# A nanobody interface on a Corynebacterium DUF3558 family protein

The nanobody covers a surface of the Corynebacterium DUF3558 family protein made up of strands, their flanking loops and a short stretch of helix. Hydrophobic side chains and exposed backbone lie here among several acidic residues. All structures and binding outcomes below are predictions, with no laboratory measurement behind them.

Target: MGKRILSAIAAITTAALLSSCAPATSQAPETDTDVAATTQTELPPGFYLGEEFIEIGEFNPNKVELIDLCEEIPDEVLLEAGMINNGTGGIEGSESIICTLRAQEKTLSKGDFSLISDALTKQVFQDNDLIIEPRLTKTVPGSFFYAFPSDNASCFIATETSQGLISVVYDNPFTGAPQEDLCHPALKALESIYFQLRGK

Starting nanobody: QVQLQESGGGLVQAGGSLRLSCAVSGITDPNWFAYWYRQAPGKQRELVAIIRSRDSTDYADSAKGRFTISRDNTKNTVYLQMDNLKPEDTAVYYCNARVQVFEYWGQGTQVTVSS

Structure prediction before any mutation:
Amino acid sequence: MGKRILSAIAAITTAALLSSCAPATSQAPETDTDVAATTQTELPPGFYLGEEFIEIGEFNPNKVELIDLCEEIPDEVLLEAGMINNGTGGIEGSESIICTLRAQEKTLSKGDFSLISDALTKQVFQDNDLIIEPRLTKTVPGSFFYAFPSDNASCFIATETSQGLISVVYDNPFTGAPQEDLCHPALKALESIYFQLRGK
Amino acid sequence: QVQLQESGGGLVQAGGSLRLSCAVSGITDPNWFAYWYRQAPGKQRELVAIIRSRDSTDYADSAKGRFTISRDNTKNTVYLQMDNLKPEDTAVYYCNARVQVFEYWGQGTQVTVSS
């Protein structure tokens, strides 16, 4: 059985490649002058706070600058995310900045949101068995749900960033709702904030 | 180490008032959530009131309008003011605090409301 591998056409194509037909396209400045226009759609996972891009990913817990999320996130972004900010900022602690906001949604009028900035890593939540897996599709990169086992009144969603851990919590302690129903508002709020701030 | 100590319980006649205190020691960060729970004999422990960041509060229906949760961060103390007390408010009242990933309980204080 002879093979058509001797279609030495490959050798003919190699000879054609030696014809130097490419020298007109090998301009040296093609990379230096055109770079500015090529990167707007390839941002790493992350979002803007003002002019600063906050990258999603692992961080050094000893080098965190806490974020006052109620101060740094524009009120119109928080409102679109379903949260009413009627204060001037979060409560600043040495280990966290936390602010509580009233839920705007009528079906959520008995619940509150909190925005949390701290230096805890995902590993801390794993080590304390706090991570949960509700049947919800996460769209914010690296995000995870957590909850306290003795507490059916709240659900948290968090993501690690270059400036520490950011969590959104929804709590509604007196409804008797399943925990997944508490996780859904938290998820939607985080998604809304992320995609709004990512789009500028 | 974090410790919670309740006080202010006792015997009171129906229609009376009590103020419970929960002194919190070992917390240096003002960002902690506080809860009051109660447990009547033979019943499950139930949440009565919560106070959150920026002093947002919520109450069980059985407590709303009669009970008030508050906090003094300079004393690291949480209060439950209980007005117009009823015999069905008779229970052991527990303070709970949450700090980051940790949850802490007091030992409880007895409230007894006689008719």
């Amino acid at each position: 059985m002879g093979k058509r591998i001797l279609s030495a056409i490959a050798a003919i194509t190699t000879a054609a490649l030696l014809s130097s037909c490419a020298p007109a396209t090998s301009q040296a400045p093609e990379t230096d002058t055109d770079v500015a226009a090529t990167t707007q759609t390839e941002l790493p996972p992350g979002f803007y706070l003002g002019e600063e891009f906050i990258e999603i990913g692992e961080f050094n817990p000893n080098k965190v600058e806490l974020i006052d999320l109620c101060e740094e996130i524009p009120d119109e972004v928080l409102l679109e995310a379903g949260m009413i900010n009627n204060g001037t900022g979060g409560i600043e602690g040495s280990e966290s900045i936390i602010c509580t906001l009233r839920a705007q949604e009528k079906t959520l009028s008995k619940g509150d949101f909190s925005l949390i900035s701290d230096a805890l890593t995902k590993q801390v939540f794993q080590d304390n068995d706090l991570i949960i897996e509700p049947r919800l599709t996460k769209t914010v990169p690296g995000s995870f749900f957590y909850a306290f086992p003795s507490d059916n009144a709240s659900c948290f969603i968090a993501t690690e960033t270059s400036q520490g851990l950011i969590s959104v919590v929804y709590d509604n302690p007196f409804t008797g709702a399943p925990q997944e129903d508490l996780c859904h508002p938290a998820l939607k709020a985080l998604e809304s904030i992320y995609f709004q701030l990512r789009g500028k | 180490q974090v410790q919670l100590q309740e006080s202010g319980g006792g015997l009171v006649q129906a229609g009376g008032s009590l103020r419970l205190s929960c002194a919190v020691s070992g917390i240096t960060d003002p960002n902690w959530f506080a809860y009051w729970y109660r447990q009547a004999p033979g019943k499950q422990r139930e949440l009565v009131a919560i106070i959150r960041s920026r002093d947002s509060t919520d109450y069980a229906d059985s407590a709303k309008g009669r009970f008030t949760i508050s906090r003094d961060n300079t004393k690291n103390t949480v209060y439950l003011q209980m007005d117009n007390l009823k015999p069905e408010d008779t229970a052991v009242y527990y303070c709970n605090a949450r700090v980051q990933v940790f949850e802490y309980w007091g030992q409880g204080t007895q409230v007894t409301v006689s008719s």

Numbering runs sequentially along each chain and follows no antibody scheme. Each step changes the nanobody and is compared with the parent, the best design up to that point.

## The CDR loops over the target's strands

Step 1 is S53P+R54G, in CDR2. S53 hydrogen-bonds to target I98 and T100, while R54 reaches across target N85, G89 and I91. The predicted interaction is unaffected, and the parent stays. P53 still rests on target I98, but G54 only grazes I91, which suggests that the arginine's network contributes little overall.

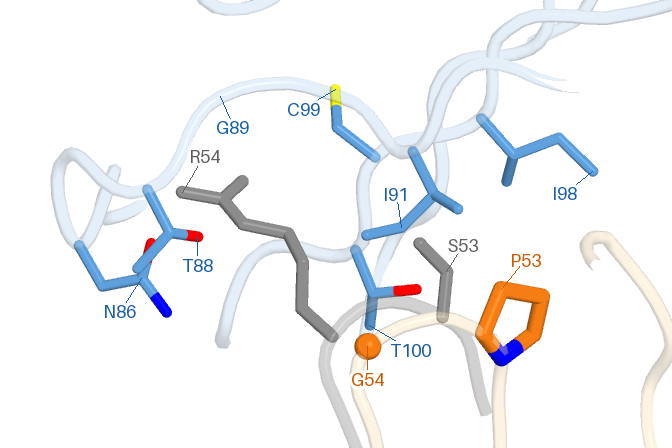
S53P and R54G near target I91, I98 and T100, with old side chains gray, new ones orange and target residues blue. Dashes in these pictures mark polar contacts in a single prediction; the text follows the consensus of the predictions, so the two can differ.

Step 2, F33Y+Q100H, replaces a CDR1 ring lying on target I98 and a CDR3 glutamine against target L120. Modelled affinity is lower than the parent's, and the pair is dropped. H100 gains a hydrogen bond to target E95, but Y33 leaves I98, and binder R52 loses its salt bridge to target D112. The new polar contact apparently does not repay these losses.

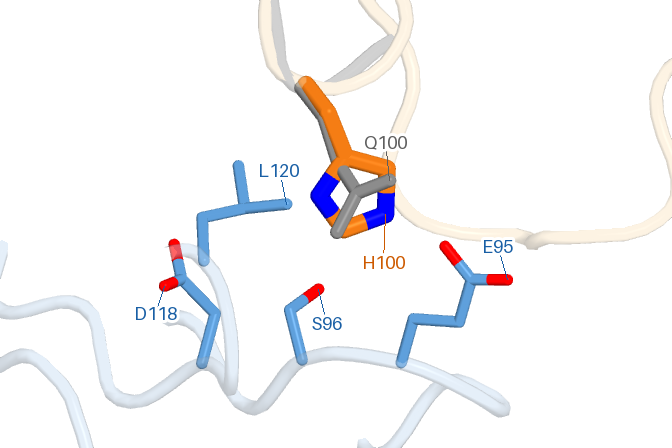
Q100H with target E95, S96, D118 and L120.

Step 3 is F33W+R52N. F33 contacts target I98, and R52 in CDR2 forms salt bridges with target D112 and D171. Predicted binding is preserved, so the parent stands. N52 has no lasting contact, and W33 only skims target S114 and F156. New contacts elsewhere, including binder Y37 to target D151, may compensate for the salt bridges.

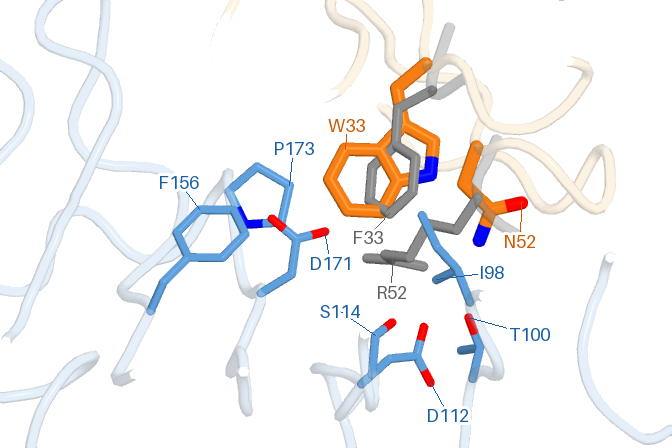
F33W and R52N near target I98, D112, S114 and D171.

Step 4 is N31Q+I50S. N31 in CDR1 hydrogen-bonds to target S96 and the I91 backbone, while I50 in CDR2 lies at the edge of target P173 and F174. The variant is expected to bind far less avidly and is discarded. It cannot be placed reliably on the target, so its contacts are unknown. The longer glutamine may not fit the asparagine's site, although losing the isoleucine could also matter.

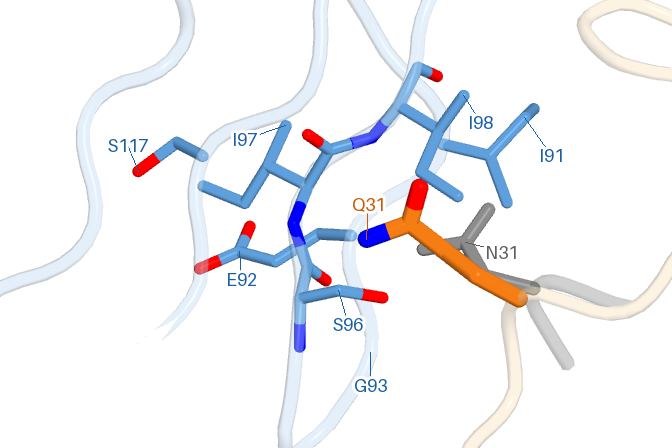
N31Q, overlaid on the parent's pose, near target I91, S96 and I98.

Step 5, R54G+R98I, removes the arginine that spans target N85 to I91 and a CDR3 arginine that touches target F148 and pairs with D151. The pair increases predicted affinity and becomes the parent. Binder I98 keeps the F148 contact, and binder E103 settles against target S150. An aliphatic side chain may suit that aromatic neighbour, and R54G brought no gain in step 1, but neither change is tested alone.

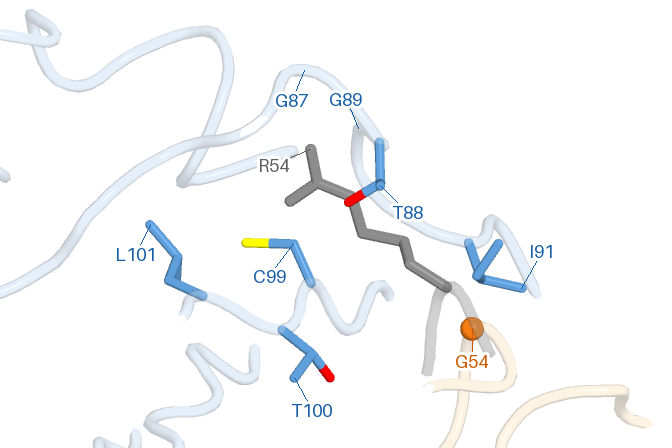
R54G near target G89, I91, C99 and T100.

## The acidic patch and the E95–L120 surface

Step 6 is D58S+Q100L. D58 in CDR2 touches target F174 and sits near the like charges of D112 and D171; Q100 now contacts target E95 and L120. The modelled interaction is unaffected, and neither change is kept. S58 removes the unfavourable charge but makes only faint contact. L100 covers the same residues as glutamine, whose hydrogen bond to E95 therefore seems dispensable.

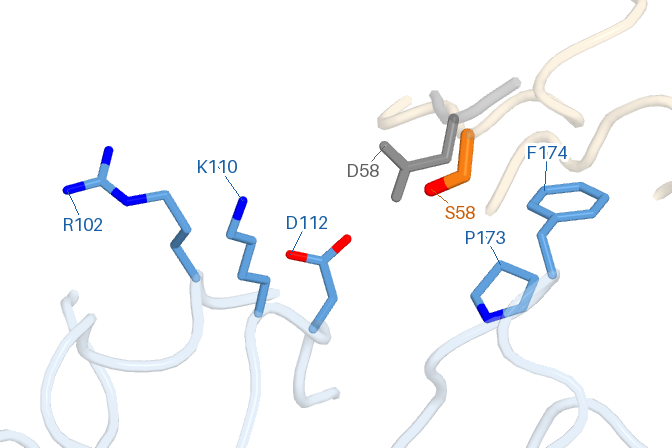
D58S near target K110, D112, P173 and F174.

Step 7, W32Y+F33W, alters CDR1, where W32 has no persistent contact and F33 rests on target I98. Computed affinity is about the same, leaving the parent in place. Y32 also stays clear of the target, while W33 moves to target V169 and D171, plausibly trading one contact patch for another.

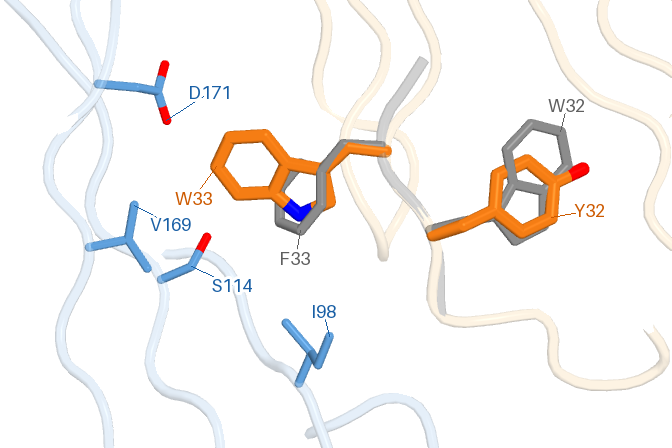
W32Y and F33W with target I98, S114, V169 and D171.

Step 8 is F33W+Q100L, replacing the residues that meet target I98 and the E95–L120 surface. Predicted binding is again preserved, and the parent is unchanged. W33 lies against target D171 and L100 against E95 and L120. Both sites appear to accept these hydrophobic replacements without a net gain.

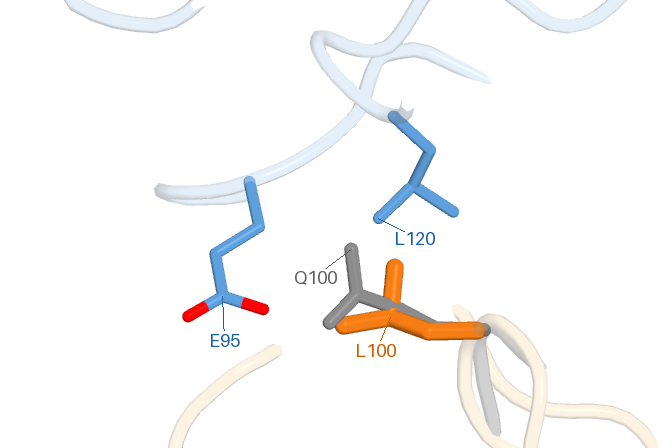
Q100L with target E95 and L120.

Step 9 is V99Y+Q100L, in CDR3. V99 has no stable contact, and Q100 hydrogen-bonds to target E95. The variant is expected to bind more avidly and becomes the parent. Y99 only brushes E95, but binder D29 gains a hydrogen bond to target S94 and no longer sits near E95's charge, and binder V101 reaches target N128. Since Q100L accompanied two neutral steps, tyrosine is the likelier contributor, perhaps by repositioning the loops.

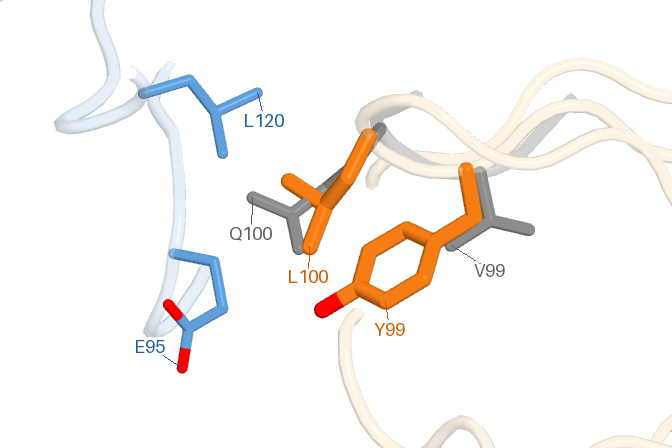
V99Y and Q100L beside target E95 and L120.

## The rim and the target's loops

Step 10, Y59W+F102T, changes residues that lightly touch target F174 (Y59) and target N128 and F148 (F102). It leaves predicted affinity unchanged and is not carried forward. W59 and T102 remain marginal, as fits positions at the rim.

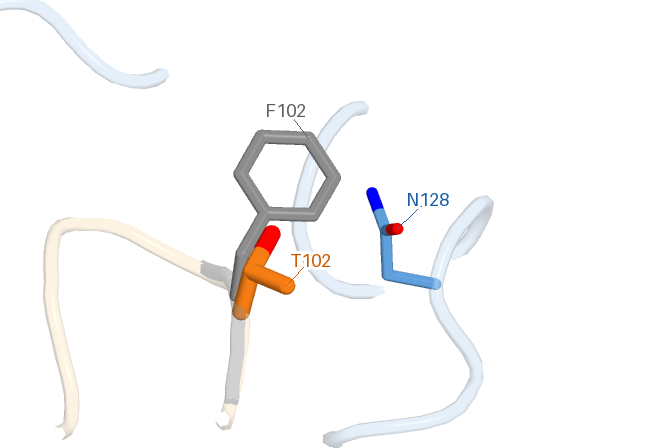
F102T beside target N128.

Step 11 is N31D+D58N. N31 bonds to the backbone of target I91 and S96, and D58 lies by target D112 and D171. The predicted interaction suffers greatly, and the pair is rejected. N58 gains a hydrogen bond to the target K110 backbone. D31 keeps a bond to S96 but loses the backbone bonds, while binder D29 and P30 also lose contacts. Aspartate lacks the amide's hydrogen-bond donor, so this result and step 4 point to position 31, though neither isolates it.

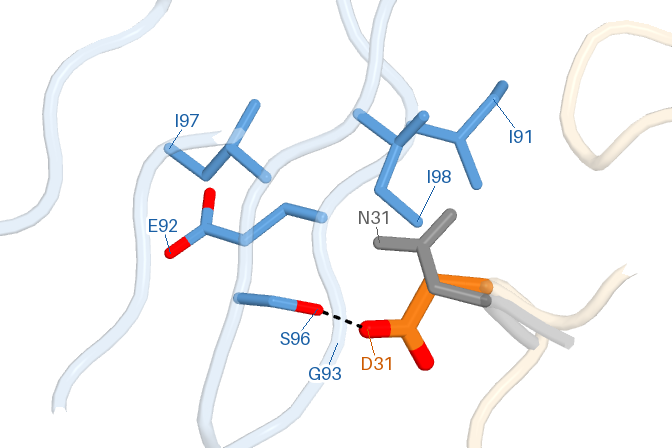
N31D near target I91, E92, S96 and I98.

Step 12 is Y35G+F102R. Y35 hydrogen-bonds to target D151 in this parent, and F102 skirts target N128 and F148. Modelled affinity is lower, so the parent stays. R102 bonds to N128, but G35 loses touch with the target. Because position 102 tolerated threonine, the missing tyrosine is the more plausible cause, though arginine may carry its own cost.

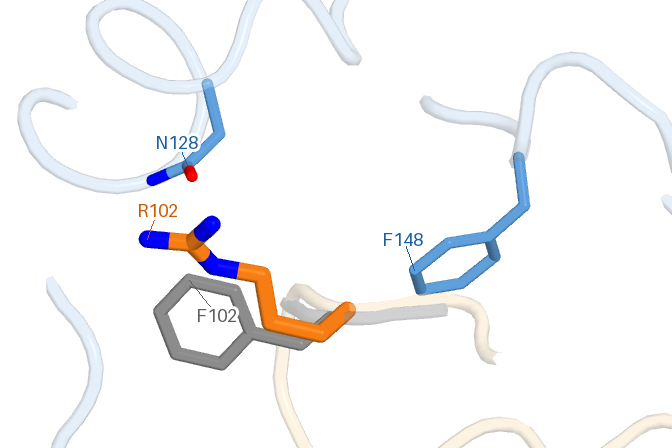
F102R with target N128 and F148.

Step 13, F33I+Y99L, replaces the ring on target I98 and the ring near target E95. Predicted binding is diminished, and both changes are dropped. Neither new side chain holds a contact, and binder E103 loses some of its grip on target S150. Branched aliphatic groups may lack the reach of the rings at either position.

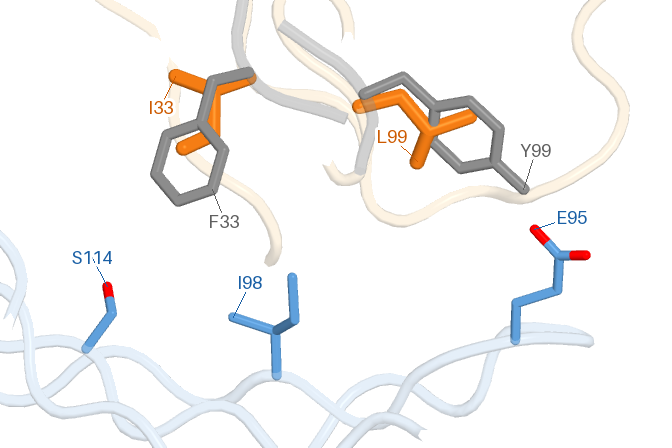
F33I and Y99L near target E95, I98 and S114.

Step 14 is D29E+E103G. D29 in CDR1 engages the target loop from G93 to E95, and E103 in CDR3 hydrogen-bonds to target S150. The variant is expected to bind less avidly and is set aside. E29 retains only a bond to the S94 backbone, and G103 makes no contact. Both changes remove hydrogen bonds, so either could be responsible.

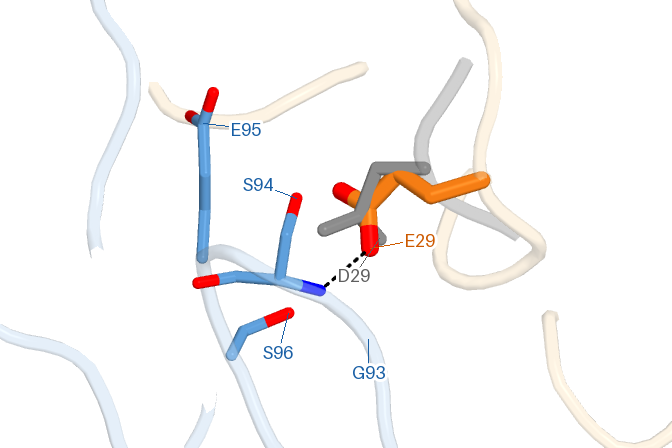
D29E with target G93, S94, E95 and S96.

## CDR2 between I91 and F174

Step 15 is S53P+D58S. S53 contacts target I98 and T100, while D58 touches target F174 near the acidic D112 and D171. The pair increases predicted affinity and becomes the parent. P53 keeps the serine's contacts, and S58 bonds to the target K110 backbone and meets P173. Binder F33 extends to target S114 and I116, while framework contacts with F174 recede. Charge relief and a stiffer loop may work together, since each change appeared earlier in a neutral pair on a different parent.

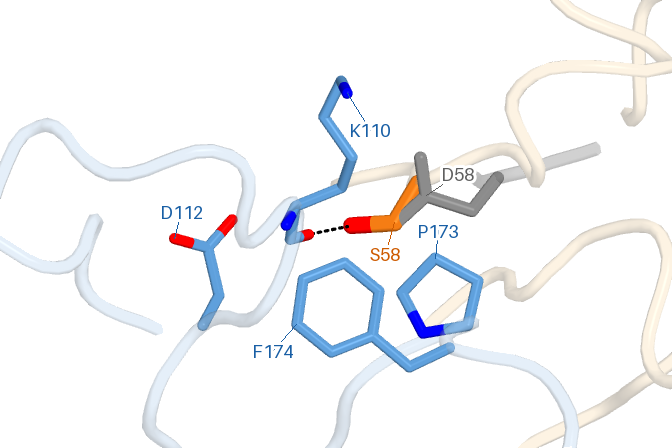
D58S with target K110, D112, P173 and F174.

Step 16 is G54I+S58T. G54 just reaches target I91, and S58 contacts target K110 and P173. The predicted interaction suffers, and the parent is retained. I54 lies against target I91 and T100, while T58 turns to D112 and F174. Binder F33 loses target I116, and binder I50 loses D171 and N172. Branching close to the backbone at either site may disturb the way CDR2 sits.

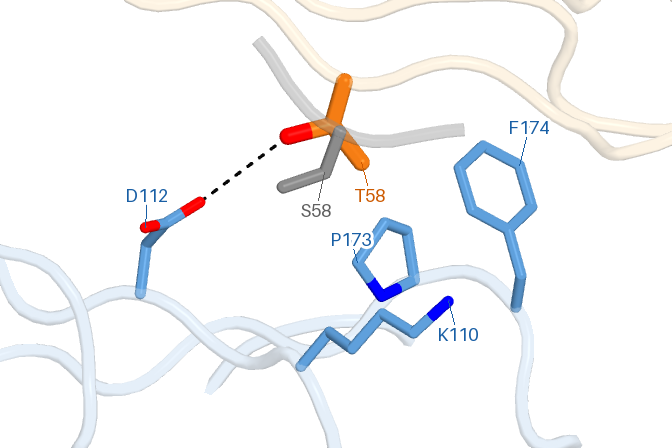
S58T with target K110, D112, P173 and F174.

## What the target asks of a binder

The best design comes from step 15 and carries S53P+R54G+D58S+R98I+V99Y+Q100L. It is predicted to bind far better than the starting nanobody, with a confidently modelled interface.

Final nanobody: QVQLQESGGGLVQAGGSLRLSCAVSGITDPNWFAYWYRQAPGKQRELVAIIRPGDSTSYADSAKGRFTISRDNTKNTVYLQMDNLKPEDTAVYYCNAIYLVFEYWGQGTQVTVSS

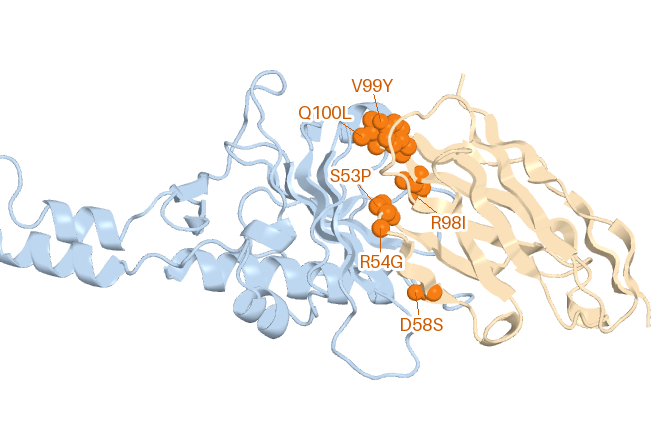
The final complex, with the target pale blue, the binder pale orange and side chains that differ from the start as orange spheres.

Because the changes come in pairs, preferences at single positions are inferences. In CDR1, the predictions favor D29 and especially N31, short polar side chains that hydrogen-bond to the target between I91 and S96. They also favor phenylalanine at binder position 33 over target I98, with tryptophan tolerated, and tyrosine at 35.

In CDR2, the favored combination is P53, G54 and a small, uncharged S58 beside the acidic patch. Binder R52 pairs with target D112 and D171, although one variant does as well without it. In CDR3, the predictions favor hydrophobic residues at 98, 100 and 101 against target F148, L120 and the V124–F125 helix, respectively, along with tyrosine at 99 and E103 bonding to target S150.

The changes to avoid, on these predictions, are a longer or charged residue at 31, glycine at 35 or 103, aliphatic replacements for the rings at 33 and 99, and β-branched residues at 54 and 58 together.